Interviewer: The target is an EthD domain-containing protein from an Acidobacteriota bacterium, with this sequence: MCYNHEKNNGGNIMYVIRNVFKCKPGKAKAAIDKFKAAHALMSDMNLGERILVDEVASFWTVVVEVTVDDLAAFGQAMQDRGSREDVQSAMSGYMDLVDSGYREVFRVA

The starting design is an antibody Fv: VH: QVQLQESGAEVMKPGASVKISCKATGYNLKNYGMEWMKQRPGGGLEYIGEIIPQYDLTYYNEKFKGKATFTADTSSNTAYMQLSSLTSEDSAVYYCARLYNSVYYWGQGTTLTVSS VL: DIELTQSPATLSVTPGDSVSLSCRASQSVKKYLHWYQQKSHEPPRLLIKYASTSESGIPSRFSGSGSGTDFTLSINSVETEDFGMYFCGQRYKRASTFGGGTKLEIK

Co-folded model of the target and the binder:
Amino acid sequence: MCYNHEKNNGGNIMYVIRNVFKCKPGKAKAAIDKFKAAHALMSDMNLGERILVDEVASFWTVVVEVTVDDLAAFGQAMQDRGSREDVQSAMSGYMDLVDSGYREVFRVA
Amino acid sequence: QVQLQESGAEVMKPGASVKISCKATGYNLKNYGMEWMKQRPGGGLEYIGEIIPQYDLTYYNEKFKGKATFTADTSSNTAYMQLSSLTSEDSAVYYCARLYNSVYYWGQGTTLTVSS
Amino acid sequence: DIELTQSPATLSVTPGDSVSLSCRASQSVKKYLHWYQQKSHEPPRLLIKYASTSESGIPSRFSGSGSGTDFTLSINSVETEDFGMYFCGQRYKRASTFGGGTKLEIK
């Protein structure tokens, strides 16, 4: 059955941002611990992010997912967060745990 | 519409405990944290700490460790702060607050008076 | 903890005057310094975020400047509704901290 879909006008659009990390064998837990530590810092970092792991997917996959209504504001917040000394310390060494990754952005229908 | 509604004013005796609630509407508390702040009459704001339900994490300003305890009930979308061993120094207005999608939302404040 | 020192503690002015409020941090908070206005019996109202970015709906007479440790809130041509308390707050490092406030009052 087909629905009639209303066009999004931009004022109520929500986006789901998925940062997918393909971790090295056995290193997903360590990566998750670093992501959690970084996400627990300061109120401006509390973006409603959640961490997912592979249930039925490539082994050792970690996804950091957030839903936002303003992609530009989110991008600015991520730049600001990444420049903080305490976030950098919490994330120290994470690249040694990850082989590759990619970002996906979806619009909520 | 995002709104934070705090519980009503409290008058307590020294030594008692009190639990202040903050009900969130317009967003899912589980996915966002909640901050708590104290303001004594004529004074500035003090950050007490925050609860981040998604990660089961709490952070307490060192000044309030042992004084404040945060919990959240995601089924009722309500955050709580318990203050223990009350003294006259705990008399203040208490705010819950949350940054949500680049907008900062505040509860209306809960006045706590501790007197004998 | 990062201590924020606001000065002056009280600023008595006549409507139409222009004023500057100071906030000094004990260590760098980069641009993660926000300014709040608070009227009696109300929660704080965000005026300026990230040192210099005005919040939506804030009159243009309010502006912020500075970075690092020294920050200024400027009010060009104070209006009667501007009297009240002004706080700076940092959200660079935990614990978040606030200044002691500057009271803006009528002369």
């Amino acid at each position: 059955m087909c629905y009639n879909h209303e066009k999004n006008n931009g004022g109520n659009i929500m986006y789901v941002i998925r940062n997918v990390f393909k971790c090295k064998p056995g290193k997903a837990k360590a990566a998750i611990d670093k992501f959690k530590a970084a996400h627990a810092l300061m109120s401006d970092m509390n973006l409603g992010e959640r961490i997912l792991v592979d249930e039925v997917a490539s082994f050792w996959t970690v996804v950091v997912e957030v839903t936002v209504d303003d992609l530009a504001a989110f991008g600015q917040a991520m730049q600001d967060r990444g420049s903080r000394e305490d976030v950098q310390s919490a994330m120290s060494g994470y690249m040694d745990l990850v082989d590759s990754g990619y970002r996906e952005v979806f619009r909520v229908a | 519409q995002v709104q934070l509604q705090e519980s009503g004013a409290e008058v307590m005796k020294p030594g008692a405990s009190v639990k202040i609630s903050c009900k969130a509407t317009g967003y899912n508390l589980k996915n966002y944290g909640m901050e708590w702040m104290k303001q004594r009459p004529g004074g500035g704001l003090e950050y007490i700490g925050e609860i981040i339900p998604q990660y089961d994490l709490t952070y307490y300003n060192e000044k309030f460790k042992g004084k404040a305890t945060f919990t959240a009930d995601t089924s009722s979308n309500t955050a709580y702060m318990q203050l223990s061993s009350l003294t006259s120094e705990d008399s203040a207005v208490y705010y819950c607050a949350r940054l949500y999608n680049s907008v900062y939302y505040w509860g209306q404040g809960t006045t706590l008076t501790v007197s004998s | 903890d990062i201590e924020l020192t606001q000065s002056p503690a009280t600023l008595s002015v006549t409507p139409g005057d222009s004023v500057s409020l100071s906030c000094r941090a004990s260590q760098s908070v980069k641009k993660y310094l926000h300014w709040y206005q608070q009227k009696s019996h109300e929660p704080p109202r965000l005026l300026i975020k990230y040192a210099s970015t005005s919040e939506s709906g804030i009159p243009s007479r309010f502006s912020g400047s500075g970075s690092g440790t020294d920050f200024t809130l400027s009010i060009n041509s104070v209006e009667t509704e501007d009297f009240g308390m002004y706080f700076c707050g940092q959200r660079y490092k935990r614990a978040s901290t606030f200044g002691g406030g500057t009271k803006l009052e009528i002369k």

How does it sit?

Designer: All structures and outcomes here are computed predictions, untested by experiment. H: and L: mark the heavy and light chains, each numbered sequentially; unprefixed residues are the target's.

H:Asn31, H:Tyr32, H:Gln54 and H:Tyr55 lie along the strand from Leu47 to Ile51, with H:Tyr55 also reaching helical His39. H:Leu99 rests on Asp44 and H:Asn101 on Asp69. L:Tyr32 meets Asp80, L:Tyr92 meets the loop residue Arg84, and L:Arg94 touches Ala40 through Met42.

Interviewer: H:Ser102, in CDR-H3, has no steady target contact. What does H:S102D do?

Designer: It is predicted to be harmless but no help, so the starting design remains the current lead. The aspartate finds no steady partner either. The pose shifts, gaining a salt bridge between L:Lys31 and Asp80 but losing hydrogen bonds to Arg84 and Ala40, changes that may cancel.

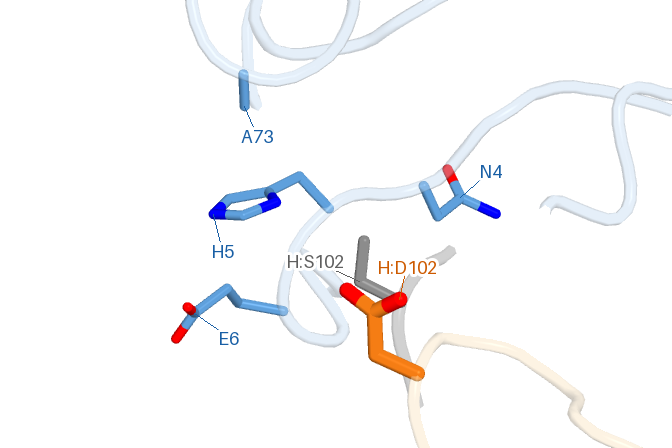
H:S102D near Asn4, His5, Glu6 and Ala73, with the old side chain gray, the new one orange and target residues blue. Only one of the repeated predictions is pictured each time, with dashes for its possible hydrogen bonds; the discussion ignores those that don't recur across predictions.

Interviewer: And L:Y32H, replacing the CDR-L1 tyrosine that leans on Asp80?

Designer: This variant is a better predicted binder and becomes the current lead. In a shifted pose, the histidine packs against Asp80 and Arg84 and hydrogen-bonds to Ser83 and the Asp80 backbone. A compact ring with polar nitrogens probably suits this polar patch.

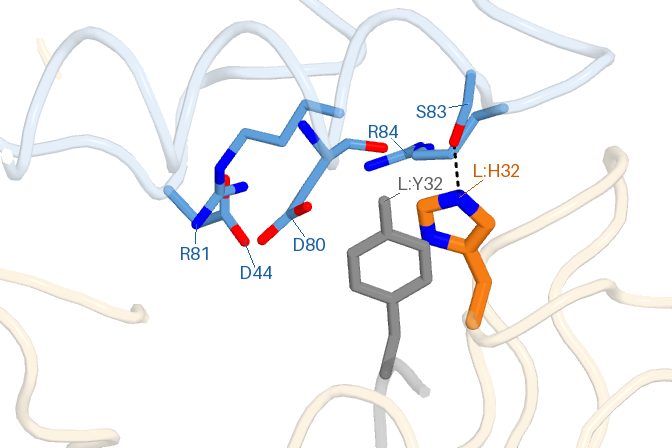
L:Y32H with Asp44, Asp80, Arg81, Ser83 and Arg84.

Interviewer: H:Gln54, in CDR-H2, now only grazes Glu49 and Arg50. What about H:Q54L?

Designer: The predicted effect is strongly negative, and the variant has no reliable placement on the target. Such light contact hardly explains that, though leucine may be ill suited to charged neighbors that an amide can hydrogen-bond with.

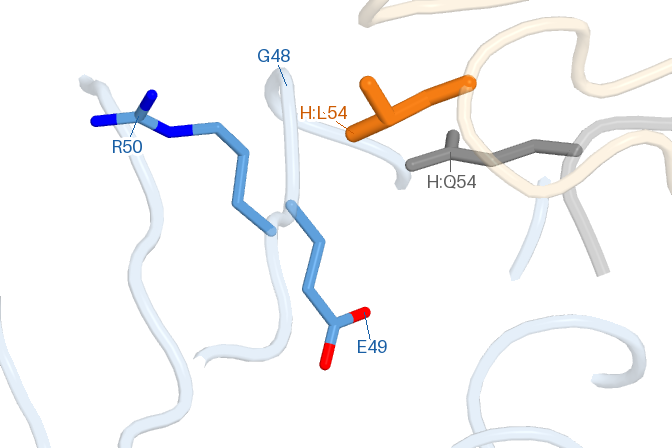
H:Q54L with Gly48, Glu49 and Arg50.

Interviewer: H:Ser102 still lacks a steady partner. How does H:S102G fare?

Designer: It is predicted to be harmful, leaving the binding arrangement uncertain. No lost side-chain contact accounts for this; glycine may make CDR-H3 too flexible.

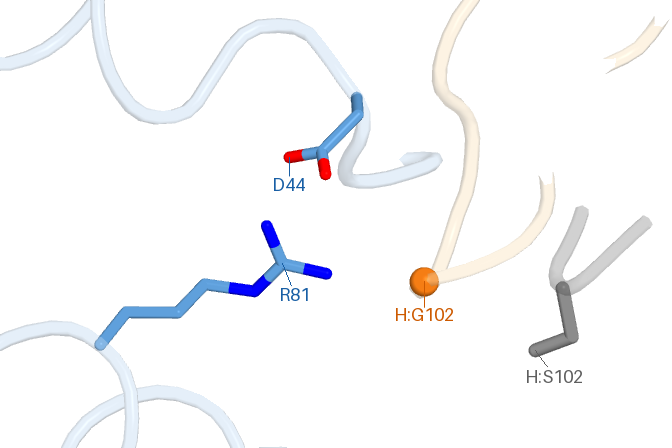
H:S102G laid onto the earlier design's pose, with Asp44 and Arg81.

Interviewer: L:Tyr92, in CDR-L3, packs against Arg84 and Glu85, and its backbone bonds to those of Glu85 and Asp86. What happens with L:Y92D?

Designer: That gives a poorer predicted binder with no dependable pose. Aspartate gives up the ring and brings negative charge toward an acidic stretch, and either could hurt.

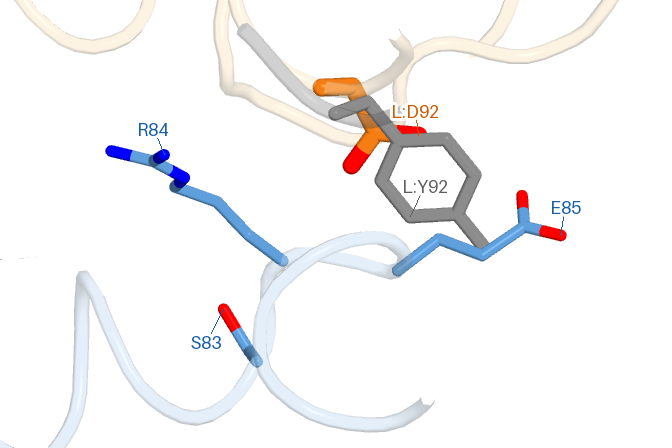
L:Y92D with Ser83, Arg84 and Glu85.

Interviewer: What of H:Y55S, where the CDR-H2 tyrosine lies against Lys36, His39 and Ile51?

Designer: The predicted effect is negative, and the variant's position is unresolved. Serine keeps a hydroxyl but is probably too short to bridge helix and strand as the ring does.

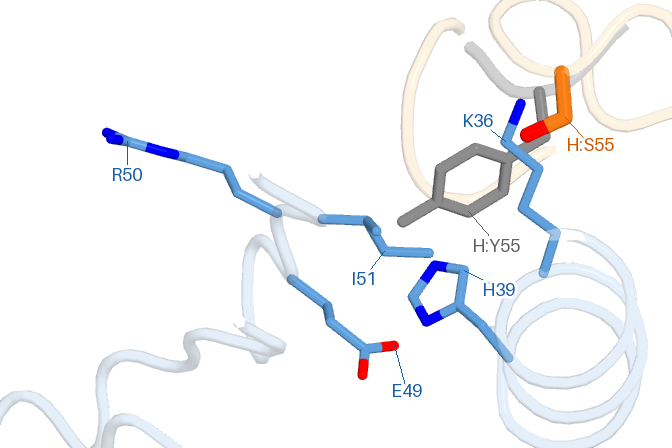
H:Y55S laid onto the earlier design's pose, with Lys36, His39, Glu49, Arg50 and Ile51.

Interviewer: In the same loop, H:Ile52 touches Ala40. What does H:I52F bring?

Designer: It is predicted to be very helpful, and this variant becomes the current lead. The pose shifts, and phenylalanine covers His39, Ala40 and Ser43. Alanine and serine are small, which likely leaves room for a broad ring to lie against the helix.

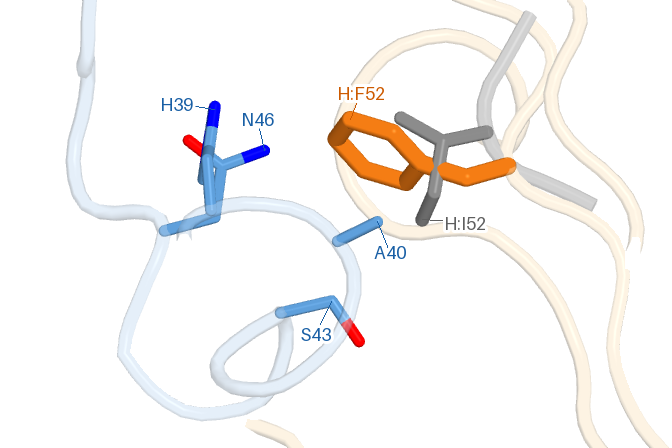
H:I52F with His39, Ala40, Ser43 and Asn46.

Interviewer: Nearby, H:Leu57 rests on Lys36. Does H:L57E suit that neighbor?

Designer: The variant is a much poorer predicted binder, without a trustworthy pose. Opposite charges do not guarantee a useful salt bridge. Lysine also has a long hydrocarbon stem, and leucine may serve by covering it.

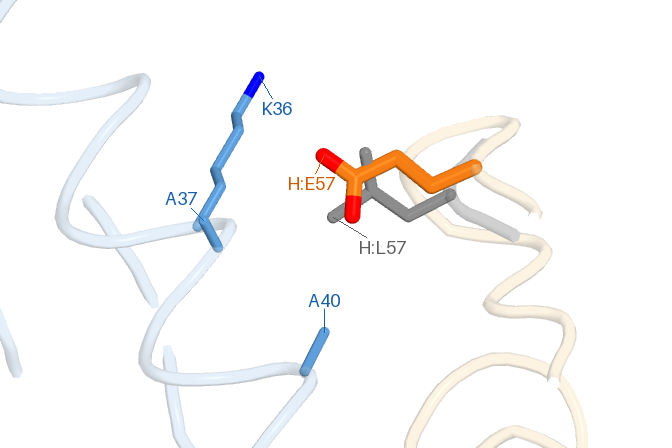
H:L57E laid onto the earlier design's pose, with Lys36, Ala37 and Ala40.

Interviewer: L:Arg91, in CDR-L3, bonds to Arg84 through its backbone, with their positive charges close together. What about L:R91N?

Designer: The replacement is predicted to be harmful. Asparagine keeps the backbone bond and removes the like-charge pairing, so the contacts don't explain the loss. The arginine may help support its own loop.

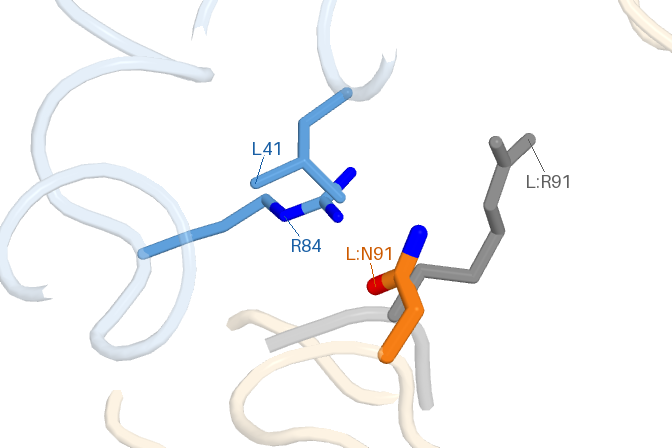
L:R91N with Leu41 and Arg84.

Interviewer: How about L:Y92W, at the tyrosine lying over Arg84 and Glu85?

Designer: Its predicted effect is strongly negative. The antibody adopts a different pose, with tryptophan against Asp80 and Arg84 and this position's backbone bonds to Glu85 and Asp86 gone. The larger ring probably cannot fit where tyrosine does.

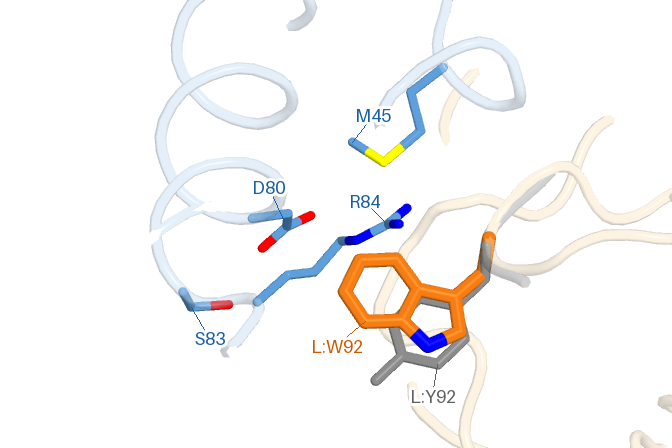
L:Y92W with the old binder laid onto the new pose, showing Met45, Asp80, Ser83 and Arg84.

Interviewer: H:Gly33, in CDR-H1, makes no lasting target contact. What comes of H:G33T?

Designer: A better predicted binder, which takes over as the current lead. Threonine hydrogen-bonds to the Ala40 backbone, and its own backbone bonds to Ser43. H:Gln54 also gains a bond to the Glu49 backbone. A short hydroxyl side chain seems to fit beside the helix, and may steady the loop.

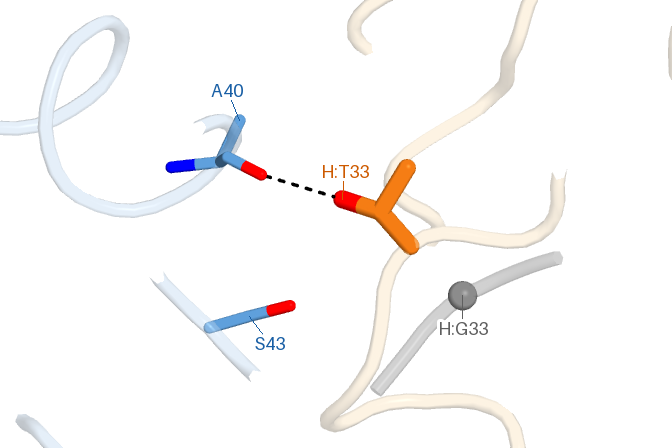
H:G33T with Ala40 and Ser43.

Interviewer: H:Phe52 covers His39, Ala40 and Ser43. And with H:F52Q?

Designer: The predicted effect is negative. In a shifted pose, glutamine touches Ser43 and bonds to the Ala40 backbone, while H:Thr33 loses its bond there. Packing on His39 and Ala40 disappears, and H:Tyr32 leaves Ser43 and Asp44. New hydrogen bonds to Ser43 apparently cannot replace the ring's coverage.

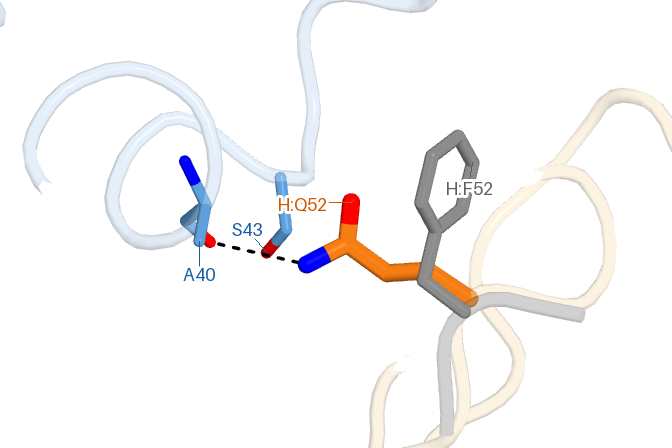
H:F52Q with the old binder laid onto the new pose, showing Ala40 and Ser43.

Interviewer: L:Tyr92 offers both ring packing and backbone bonds. What does L:Y92P do?

Designer: It is predicted to be very harmful. Backbone bonds with Glu85 and Asp86 persist, but the packing against Arg84 and Glu85 goes. Proline's rigidity may also strain the loop.

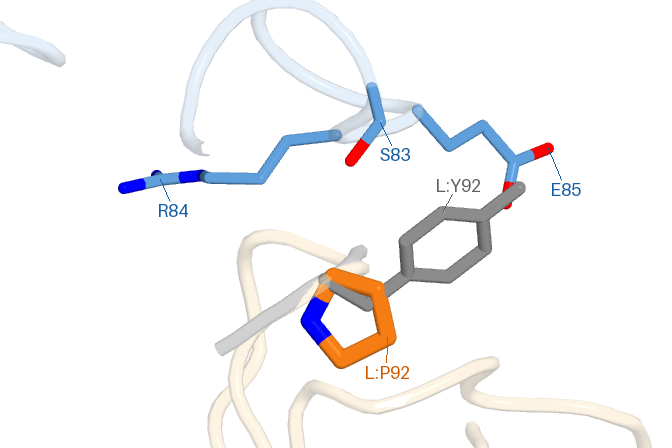
L:Y92P with Ser83, Arg84 and Glu85.

Interviewer: L:His32 bonds to Ser83 and rests against Arg84. What about L:H32D?

Designer: This is a poorer predicted binder, although H:Asn101 gains a backbone bond with Asp44. The aspartate loses Ser83 and only brushes Arg84, forming no salt bridge. It may be too short, and nearby Asp80 could repel it.

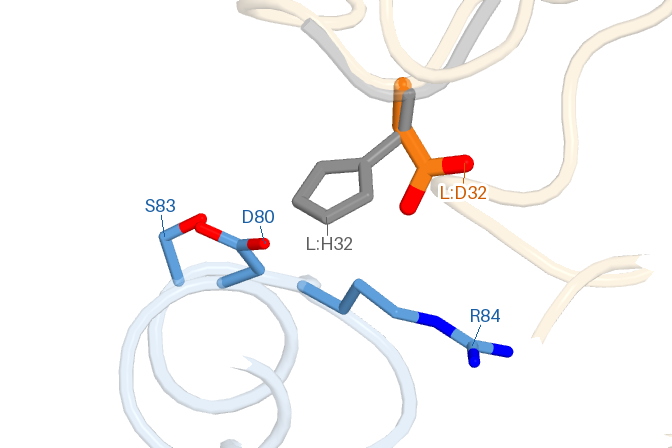
L:H32D with Asp80, Ser83 and Arg84.

Interviewer: And L:Y92I, putting a branched hydrophobe in place of the ring against Arg84 and Glu85?

Designer: The predicted effect is negative. Isoleucine keeps only the backbone bond with Glu85. Salt bridges appear from L:Arg91 to Asp86 and from L:Lys93 to Glu85, but seem not to make up for the lost packing and Asp86 backbone bond.

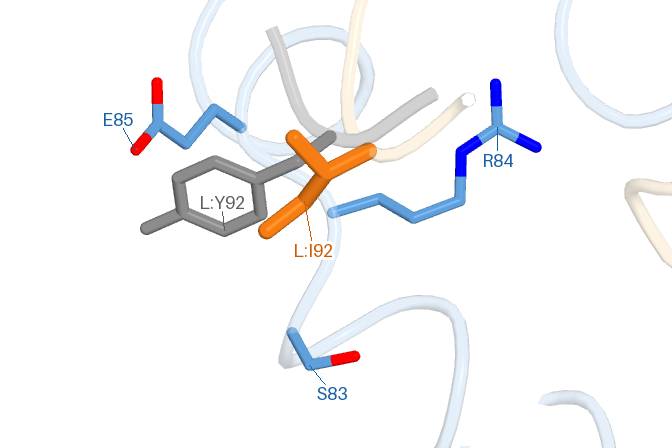
L:Y92I with Ser83, Arg84 and Glu85.

Interviewer: In CDR-H3, H:Leu99 sits against Asp44. How does H:L99S compare?

Designer: It is predicted to be harmless, with no gain, so the current lead stands. Serine scarcely reaches Asp44, suggesting that leucine's contact with this charged residue contributes little.

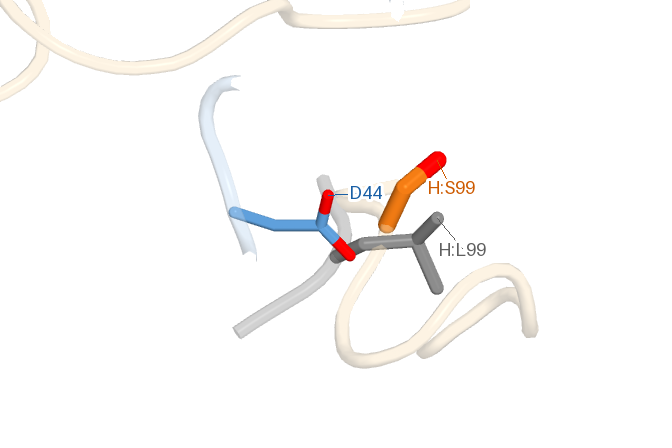
H:L99S with Asp44.

Interviewer: H:Ser102 now just brushes Asp44. What does H:S102D do in this setting?

Designer: Here it is predicted to be helpful, and the variant becomes the current lead. Aspartate forms a salt bridge with Arg81 and bonds through its backbone to Asp44, despite their like charges. H:Asn101 gains a backbone bond with Asp44, and H:Tyr55 packs against Glu49. This replacement made no difference in the starting design; the intervening changes have probably brought Arg81 within reach.

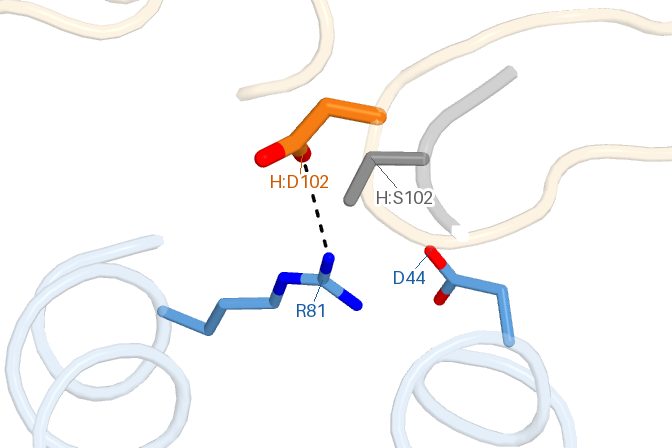
H:S102D with Asp44 and Arg81.

Interviewer: What about L:Y92G, removing the side chain that lies on Arg84 and Glu85?

Designer: The variant is a poorer predicted binder. The backbone bonds with Glu85 and Asp86 survive without the packing, and H:Tyr55 trades its Glu49 contacts for a bond to His39. As with proline, backbone bonding alone appears insufficient.

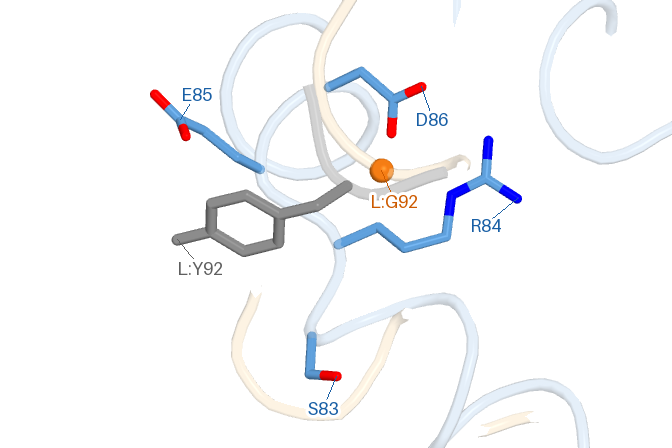
L:Y92G with Ser83, Arg84, Glu85 and Asp86.

Interviewer: Which design comes out best overall?

Designer: The one carrying L:Y32H/H:I52F/H:G33T/H:S102D, a far better predicted binder than the start, with a confidently modelled interface. Its sequence is: VH: QVQLQESGAEVMKPGASVKISCKATGYNLKNYTMEWMKQRPGGGLEYIGEIFPQYDLTYYNEKFKGKATFTADTSSNTAYMQLSSLTSEDSAVYYCARLYNDVYYWGQGTTLTVSS VL: DIELTQSPATLSVTPGDSVSLSCRASQSVKKHLHWYQQKSHEPPRLLIKYASTSESGIPSRFSGSGSGTDFTLSINSVETEDFGMYFCGQRYKRASTFGGGTKLEIK

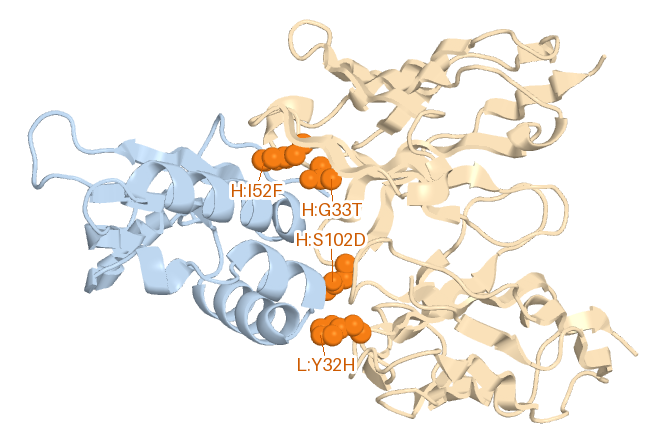
The whole final complex, target pale blue and binder pale orange, with side chains that differ from the start as orange spheres.

Interviewer: So what does this target want from a binder?

Designer: Along the helix from Lys36 to Asp44, the predictions favor an aromatic ring at H:52, a small hydrogen-bonding threonine at H:33 and a hydrophobic leucine at H:57. Toward the Glu49 strand, they favor polar glutamine at H:54 and tyrosine at H:55. H:99 accepts leucine or serine.

From Asp80 to Asp86, they favor histidine at L:32, arginine at L:91 and tyrosine at L:92, which combines packing with backbone bonding as none of its replacements does. Aspartate at H:102 is favored once it can reach Arg81.

They argue against shrinking the interface rings, enlarging L:92 to tryptophan, making H:54 hydrophobic or putting glycine at H:102. A nearby positive residue is not enough reason to add an acid: at H:57, L:32 and L:92, doing so weakens predicted binding.